Interviewer: A phenylalanine sits at the end of a helix rich in lysine and glutamate. What protein are we looking at?

Designer: The addiction module toxin RelE from an unclassified Methanosphaera, possibly just one domain of it. The binder is a nanobody. All structures and binding effects here are computed by a model, not measured.

Interviewer: The target sequence is: MYRTTFKEGFLEDTKKIKDKKSQENLKKKIEEIATILEFSPNHFKPLKKPLQGYSRVHVNDSFVLIFRVYSDDKTVDFVKYAHHDEAY

The starting nanobody, numbered sequentially along its chain, is: EVQLVESGGGLVQAGESLRLSCAASGSHQFMSIQGWYRQPPGKQREGVAAIVSVLHIFYAESVKGRFAISKANAKNTVYLQMNSLRPEDTAVYYCKVTTGGPNYWGQGTQVTVSS

The predicted pose of the binder on its target:
Amino acid sequence: MYRTTFKEGFLEDTKKIKDKKSQENLKKKIEEIATILEFSPNHFKPLKKPLQGYSRVHVNDSFVLIFRVYSDDKTVDFVKYAHHDEAY
Amino acid sequence: EVQLVESGGGLVQAGESLRLSCAASGSHQFMSIQGWYRQPPGKQREGVAAIVSVLHIFYAESVKGRFAISKANAKNTVYLQMNSLRPEDTAVYYCKVTTGGPNYWGQGTQVTVSS
Repeated sequence: MYRTTFKEGFLEDTKKIKDKKSQENLKKKIEEIATILEFSPNHFKPLKKPLQGYSRVHVNDSFVLIFRVYSDDKTVDFVKYAHHDEAY
Repeated sequence: EVQLVESGGGLVQAGESLRLSCAASGSHQFMSIQGWYRQPPGKQREGVAAIVSVLHIFYAESVKGRFAISKANAKNTVYLQMNSLRPEDTAVYYCKVTTGGPNYWGQGTQVTVSS
């Protein structure tokens, strides 16, 4: 199973989430990403500049979750959760 | 609380098939990820197959085309059909269910494939 790690900025982003349903949806997405990586480490394509090496998924249609996969260590590092108008 | 009970393991010869079952019971919960994992002798536990977000199915490369994961929602049961079994498939097989909160694991069922 992939180990999940979280950057300080990501943790600050999560503190801004006001409703429990959005918090639960983010937690579910994180678990889904970690599970997918166990079977398909290259499933999430890396972004181009300026976020080279990072991957992005949508959460709740309006937010993006930005993370980096280290397949050698079986670690996924979550770095940002933000409204797609504000992410990048 | 969710309780998982695996069944269907056993001793078979190479080339044969087995079907594993994982019955879920206990408190009603939304199950977002349901999967099968295995621990070969002397090795770390590894993923075999998973259903993620209802319809997305993933397999380990070593079992693609031979194993099939499925579920019966009415029975709260997840299945692993294992065809064309090989000696390297010998392992304890565990089911896992993720509910967006706690992860739940079964007790494991032994599958032994002789050559």

Round one changes the nanobody's Ala50 to Tyr in CDR2 and Gly101 to His in CDR3. What happens?

Designer: Predicted affinity decreases. Both edits put rings where there was little or no side chain, but neither this variant nor the start has a reliable placement on the target, so contacts cannot say why.

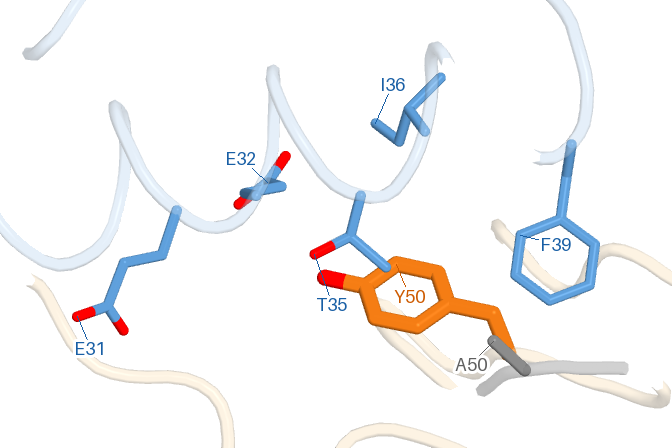
Ala50 to Tyr with target Thr35, Ile36 and Phe39, showing the old side chain in gray, the new in orange and target residues in blue. Dashes in these pictures mark polar contacts in a single prediction; the discussion ignores those that don't recur across predictions.

Interviewer: Next come Phe30 to Tyr in CDR1, Phe58 to Gln in CDR2, and Lys96 to Ile and Gly101 to Tyr in CDR3.

Designer: These also decrease predicted affinity. With four edits and no settled binding mode, none can be singled out.

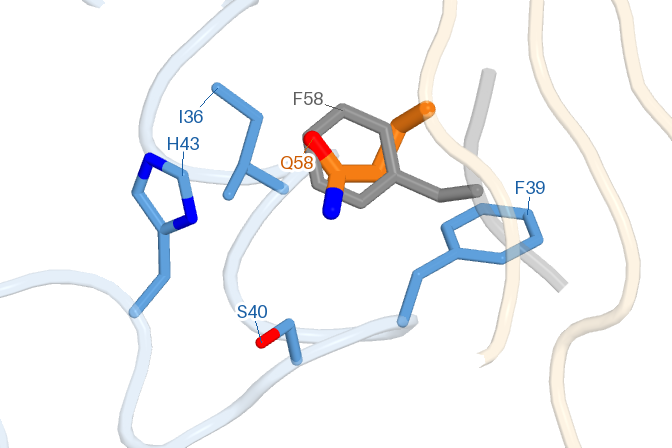
Phe58 to Gln with target Ile36, Phe39 and His43.

Interviewer: What about Val52 to Ile in CDR2 with Gly100 to Leu in CDR3?

Designer: Predicted affinity decreases. Both add hydrophobic bulk, which generally needs a matching surface to cover, and no dependable contact emerges.

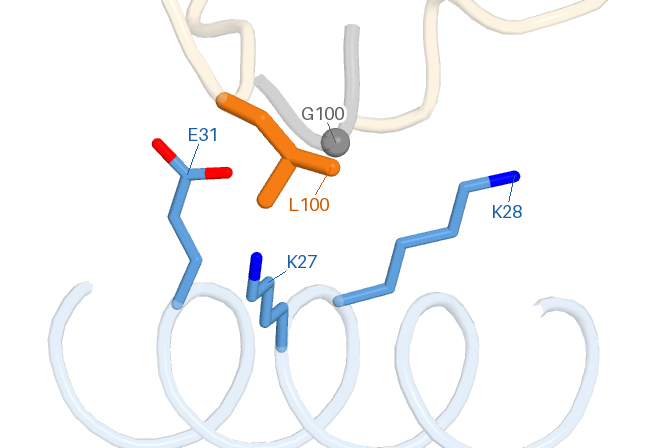
Gly100 to Leu with target Lys27, Lys28 and Glu31.

Interviewer: Round four combines Ile33 to Lys in CDR1, Ser53 to His in CDR2, Gly100 to Thr and Gly101 to Ala.

Designer: The result is a decrease in predicted affinity. CDR1 gains a charge and CDR3 loses two flexible glycines, but the docking stays uncertain.

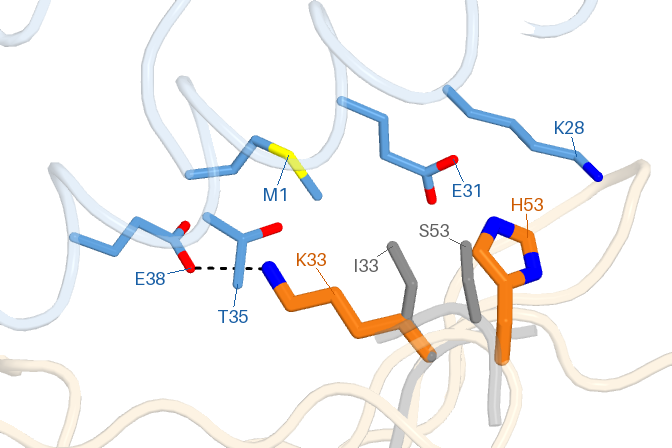
Ile33 to Lys and Ser53 to His, with the old binder laid onto the new pose, beside target Lys28, Glu31 and Thr35.

Interviewer: And Ala50 to Ile with Ser53 to Ile?

Designer: Predicted affinity decreases again. Two branched side chains make CDR2 greasier without giving it a clear place to land.

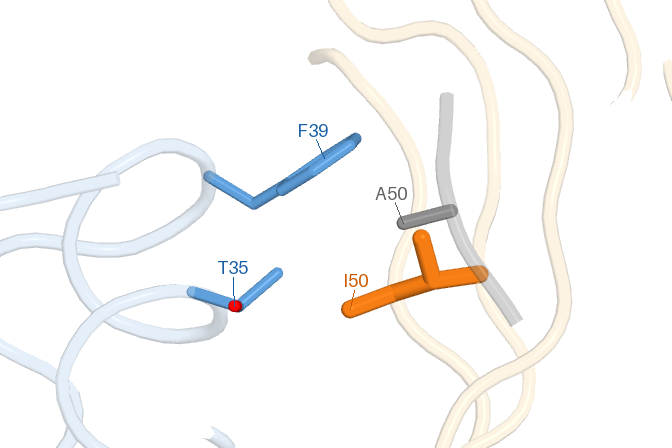
Ala50 to Ile with target Thr35 and Phe39.

Interviewer: Round six has Val52 to His, Phe58 to Tyr and Tyr59 to Gln in CDR2, plus Gly100 to Val.

Designer: Together they decrease predicted affinity. The complex remains ill defined, and a verdict on the set tells us little about each member.

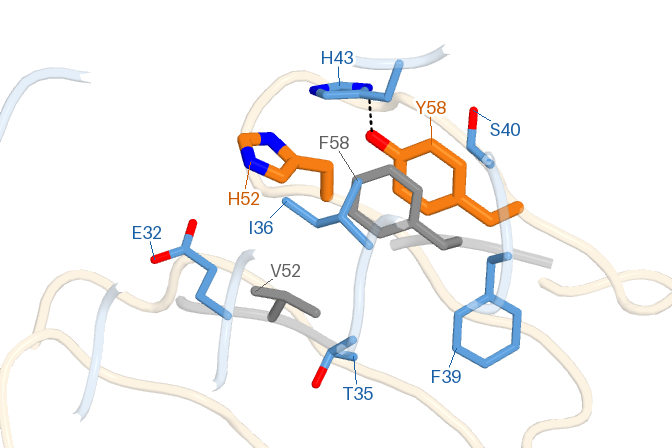
Phe58 to Tyr and Val52 to His with target Glu32, Ile36 and Phe39.

Interviewer: How do Ile33 to Met and Phe58 to His fare?

Designer: Predicted affinity decreases. Methionine is longer and more flexible than isoleucine, and histidine is a more polar ring, but there are no trustworthy contacts to compare.

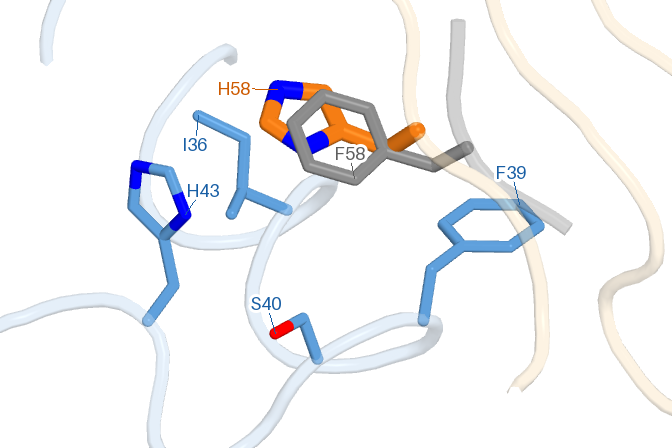
Phe58 to His with target Ile36, Phe39 and His43.

Interviewer: Then Ile33 to Ser with Gly100 to Asn?

Designer: This pair decreases predicted affinity too. Both new side chains can form hydrogen bonds, yet neither has an identifiable partner.

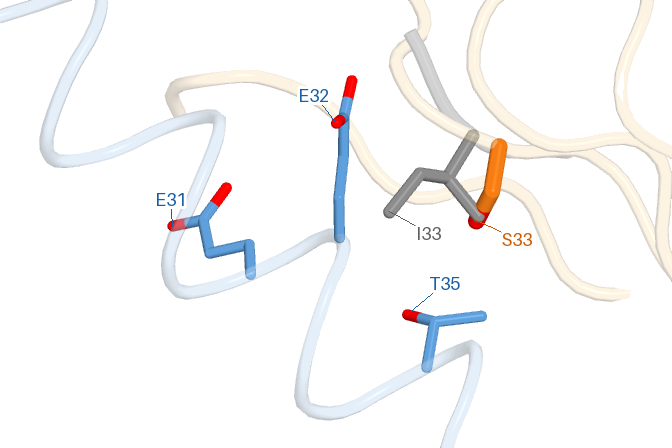
Ile33 to Ser with target Glu31, Glu32 and Thr35.

Interviewer: Round nine changes Gly100 to Ala and Gly101 to Thr.

Designer: Predicted affinity is essentially unchanged, so the start remains the working design. Small side chains seem tolerated here, though in a nanobody still lacking a firm position.

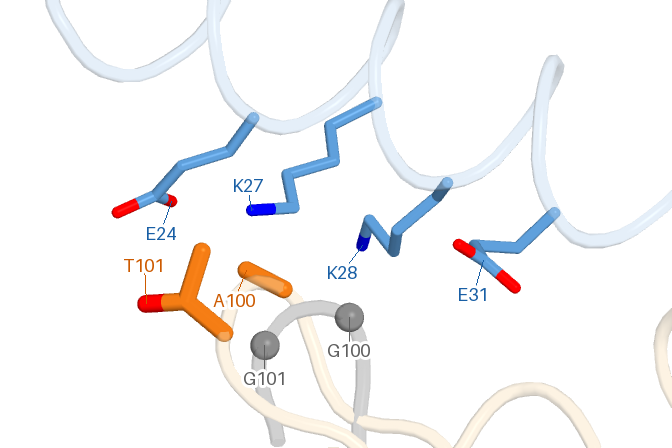
Gly100 to Ala and Gly101 to Thr with target Glu24, Lys27 and Lys28.

Interviewer: What of Ser32 to Ala in CDR1, with Val52 to Ile, Ser53 to Gly and Gly101 to Asn?

Designer: Predicted affinity decreases. Two hydroxyls go and a glycine shifts from CDR3 to CDR2, but the structure is too doubtful to suggest a cause.

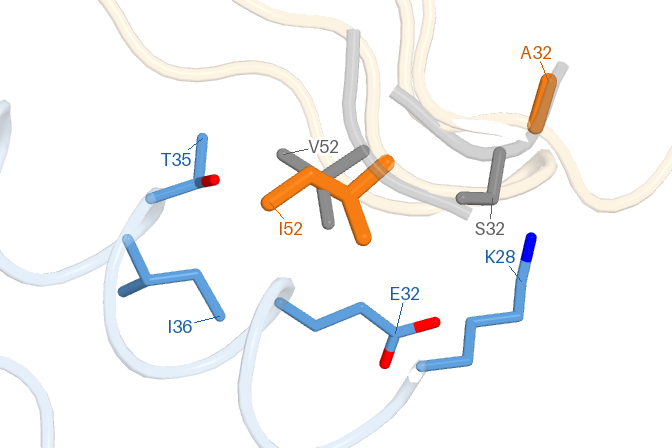
Val52 to Ile and Ser32 to Ala with target Lys28, Glu32 and Ile36.

Interviewer: And Gly101 to Asp alone?

Designer: Predicted affinity holds about level, and the edit is not kept. Aspartate could in principle pair with a target lysine, but no such pairing is established.

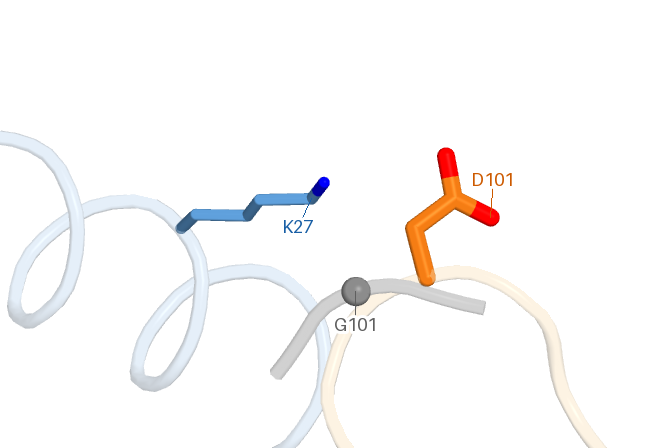
Gly101 to Asp with target Lys27.

Interviewer: Round twelve is Val52 to Arg.

Designer: That decreases predicted affinity. Since the edit stands alone, we can infer that a long, positive side chain suits this position less than valine, although no contacts explain it.

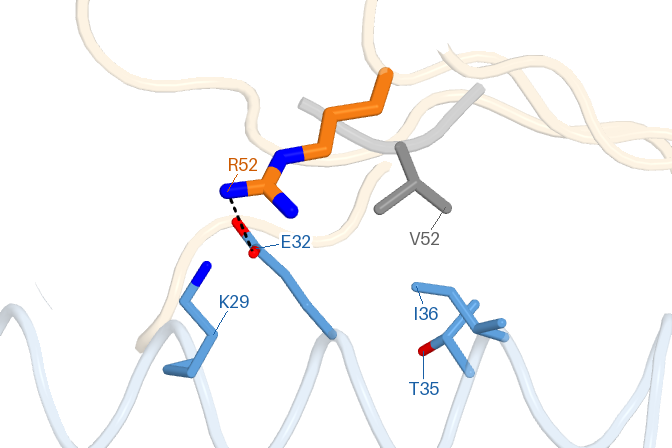
Val52 to Arg with target Lys29, Glu32 and Ile36.

Interviewer: What does Ile33 to Val do?

Designer: Predicted affinity increases, and this becomes the working design. Where the isoleucine had no definable contacts, Val33 rests against target Glu32 and Thr35. Valine keeps the branched, nonpolar shape with one carbon fewer, which may let CDR1 sit closer to the helix. Lysine and methionine are longer and serine is polar, so their rounds fit that reading, though each carried other edits.

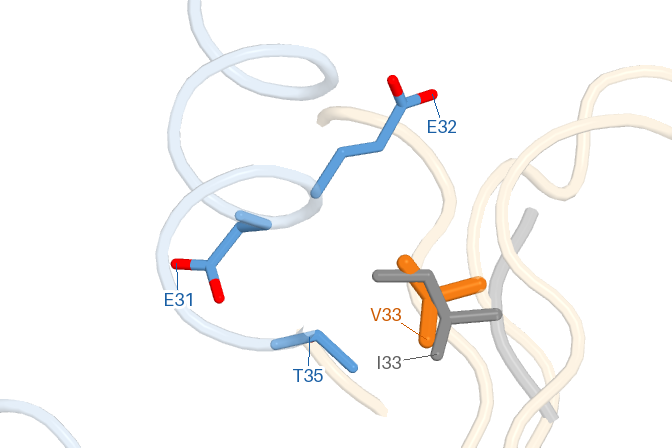
Ile33 to Val with target Glu31, Glu32 and Thr35.

Interviewer: On that background, Phe30 to Asn and Phe58 to Leu?

Designer: Predicted affinity increases, and both are carried forward. Phe30 only grazes target Lys21 and Lys28, whereas Asn30 lies against Lys28 and hydrogen-bonds to it. An amide oxygen is a natural partner for a lysine's charged tip. Leu58 keeps the phenylalanine's contacts with target Ile36 and Phe39 and adds Thr35, while the nanobody's His56 now meets target Ile36. Either edit, or both, could account for the gain.

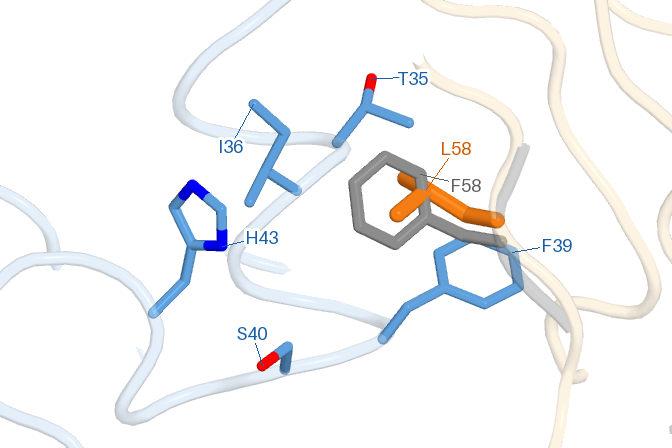
Phe58 to Leu with target Thr35, Ile36 and Phe39.

Interviewer: Round fifteen brings Asn30 to Tyr, His56 to Ile and Tyr59 to Ile in CDR2, and Thr99 to Glu in CDR3.

Designer: Predicted affinity decreases sharply, so the working design stays. Before the edits, Asn30 bonds to target Lys28 and His56 leans on target Ile36. Tyr59 just brushes target Phe39, as Thr99 does target Lys27 and Lys28. Afterward the nanobody has no credible placement. Losing the asparagine's bond may contribute, but all three loops change at once.

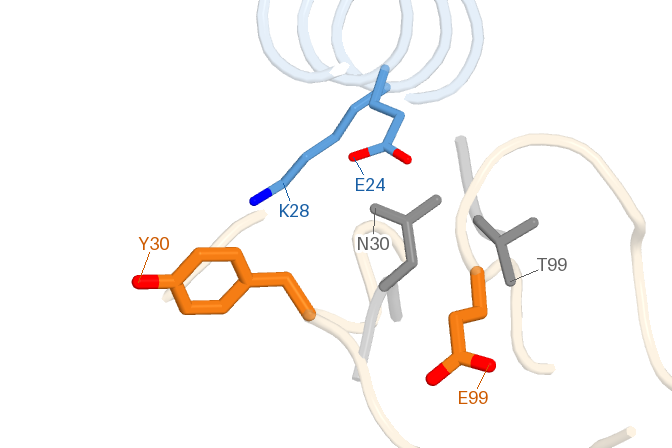
Asn30 to Tyr and Thr99 to Glu with target Glu24 and Lys28.

Interviewer: How about Gln29 to Asp in CDR1, with Val52 to Leu, Val54 to Asp and Leu58 to Tyr in CDR2?

Designer: The set increases predicted affinity and becomes the working design. Leu52 covers target Glu32 and Ile36, as valine did. Tyr58 gives up target Thr35 but stays on Ile36 and Phe39, a hydrophobic pair well suited to a ring. Positions 29 and 54 make no lasting target contact before or after.

Elsewhere, His56 leaves target Ile36, while the Thr99 backbone and Asn103 in CDR3 gain hydrogen bonds to target Lys27. The nanobody may be settling slightly differently, but no single edit earns the credit. Tyr58 also appears in round six's decrease, so context may matter.

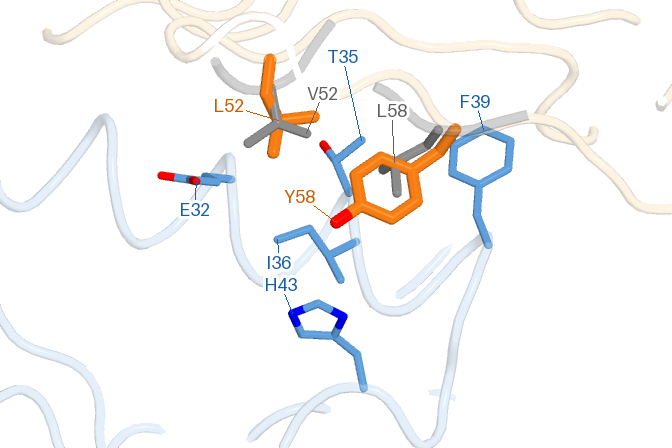
Leu58 to Tyr and Val52 to Leu with target Glu32, Ile36 and Phe39.

Interviewer: And Gly101 to Leu?

Designer: There is a large decrease in predicted affinity, and the glycine stays. Gly101 hydrogen-bonds to target Lys27 through its backbone, whereas leucine hardly reaches that lysine. The bonds from Thr99 and Asn103 vanish too, with only some added packing of Asn30 on target Lys28 in return. Leucine probably disturbs the loop shape that gathers these partners around Lys27. Aspartate here, and threonine alongside Ala100, made little difference earlier, but in designs with no defined interface to lose.

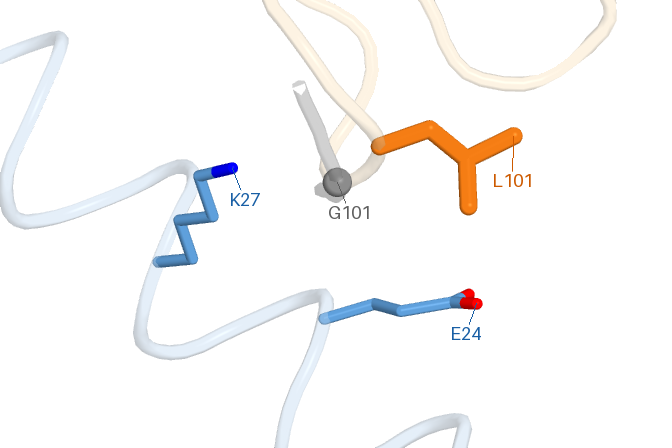
Gly101 to Leu with target Glu24 and Lys27.

Interviewer: Which design comes out best overall?

Designer: The one from round sixteen: EVQLVESGGGLVQAGESLRLSCAASGSHDNMSVQGWYRQPPGKQREGVAAILSDLHIYYAESVKGRFAISKANAKNTVYLQMNSLRPEDTAVYYCKVTTGGPNYWGQGTQVTVSS

It carries Gln29 to Asp, Phe30 to Asn, Ile33 to Val, Val52 to Leu, Val54 to Asp and Phe58 to Tyr. Its predicted affinity is far above the start's, though the modelled interface is only moderately certain.

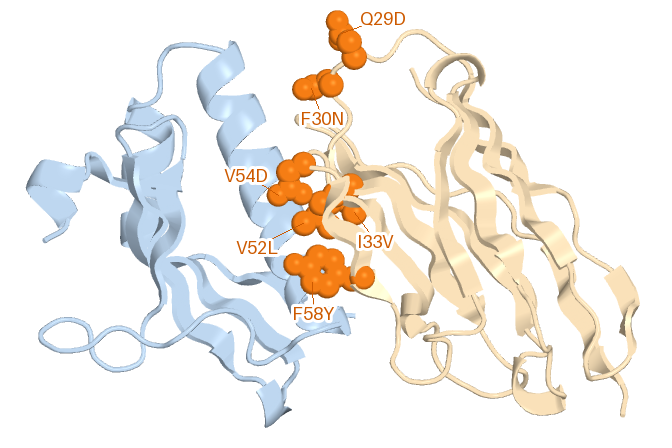
The whole final complex, with the target pale blue, the binder pale orange and side chains that differ from the start as orange spheres.

Interviewer: So what does this target want from a binder?

Designer: The predictions favor nonpolar cover at one end of the helix and hydrogen bonds toward the other. Target Ile36 and Phe39 take hydrophobic side chains: Leu52 on the first, Ala50 on the second and Tyr58 across both. In the middle, compact Val33 fits target Glu32 and Thr35, and Thr98 lies against target Glu31. Framework residues Tyr37 and Trp105 cover target Met1.

The target's lysines call for polar partners. Lys28 takes a hydrogen bond from Asn30, with Ser32 packed alongside. Lys27 bonds to the backbones of Thr99 and Gly101 and to Asn103, which also bonds to target Glu31. The predictions favor keeping glycine at 101 and valine at 33, and avoiding leucine at 101, arginine at 52 and, more tentatively, a ring at 30 or long side chains at 33.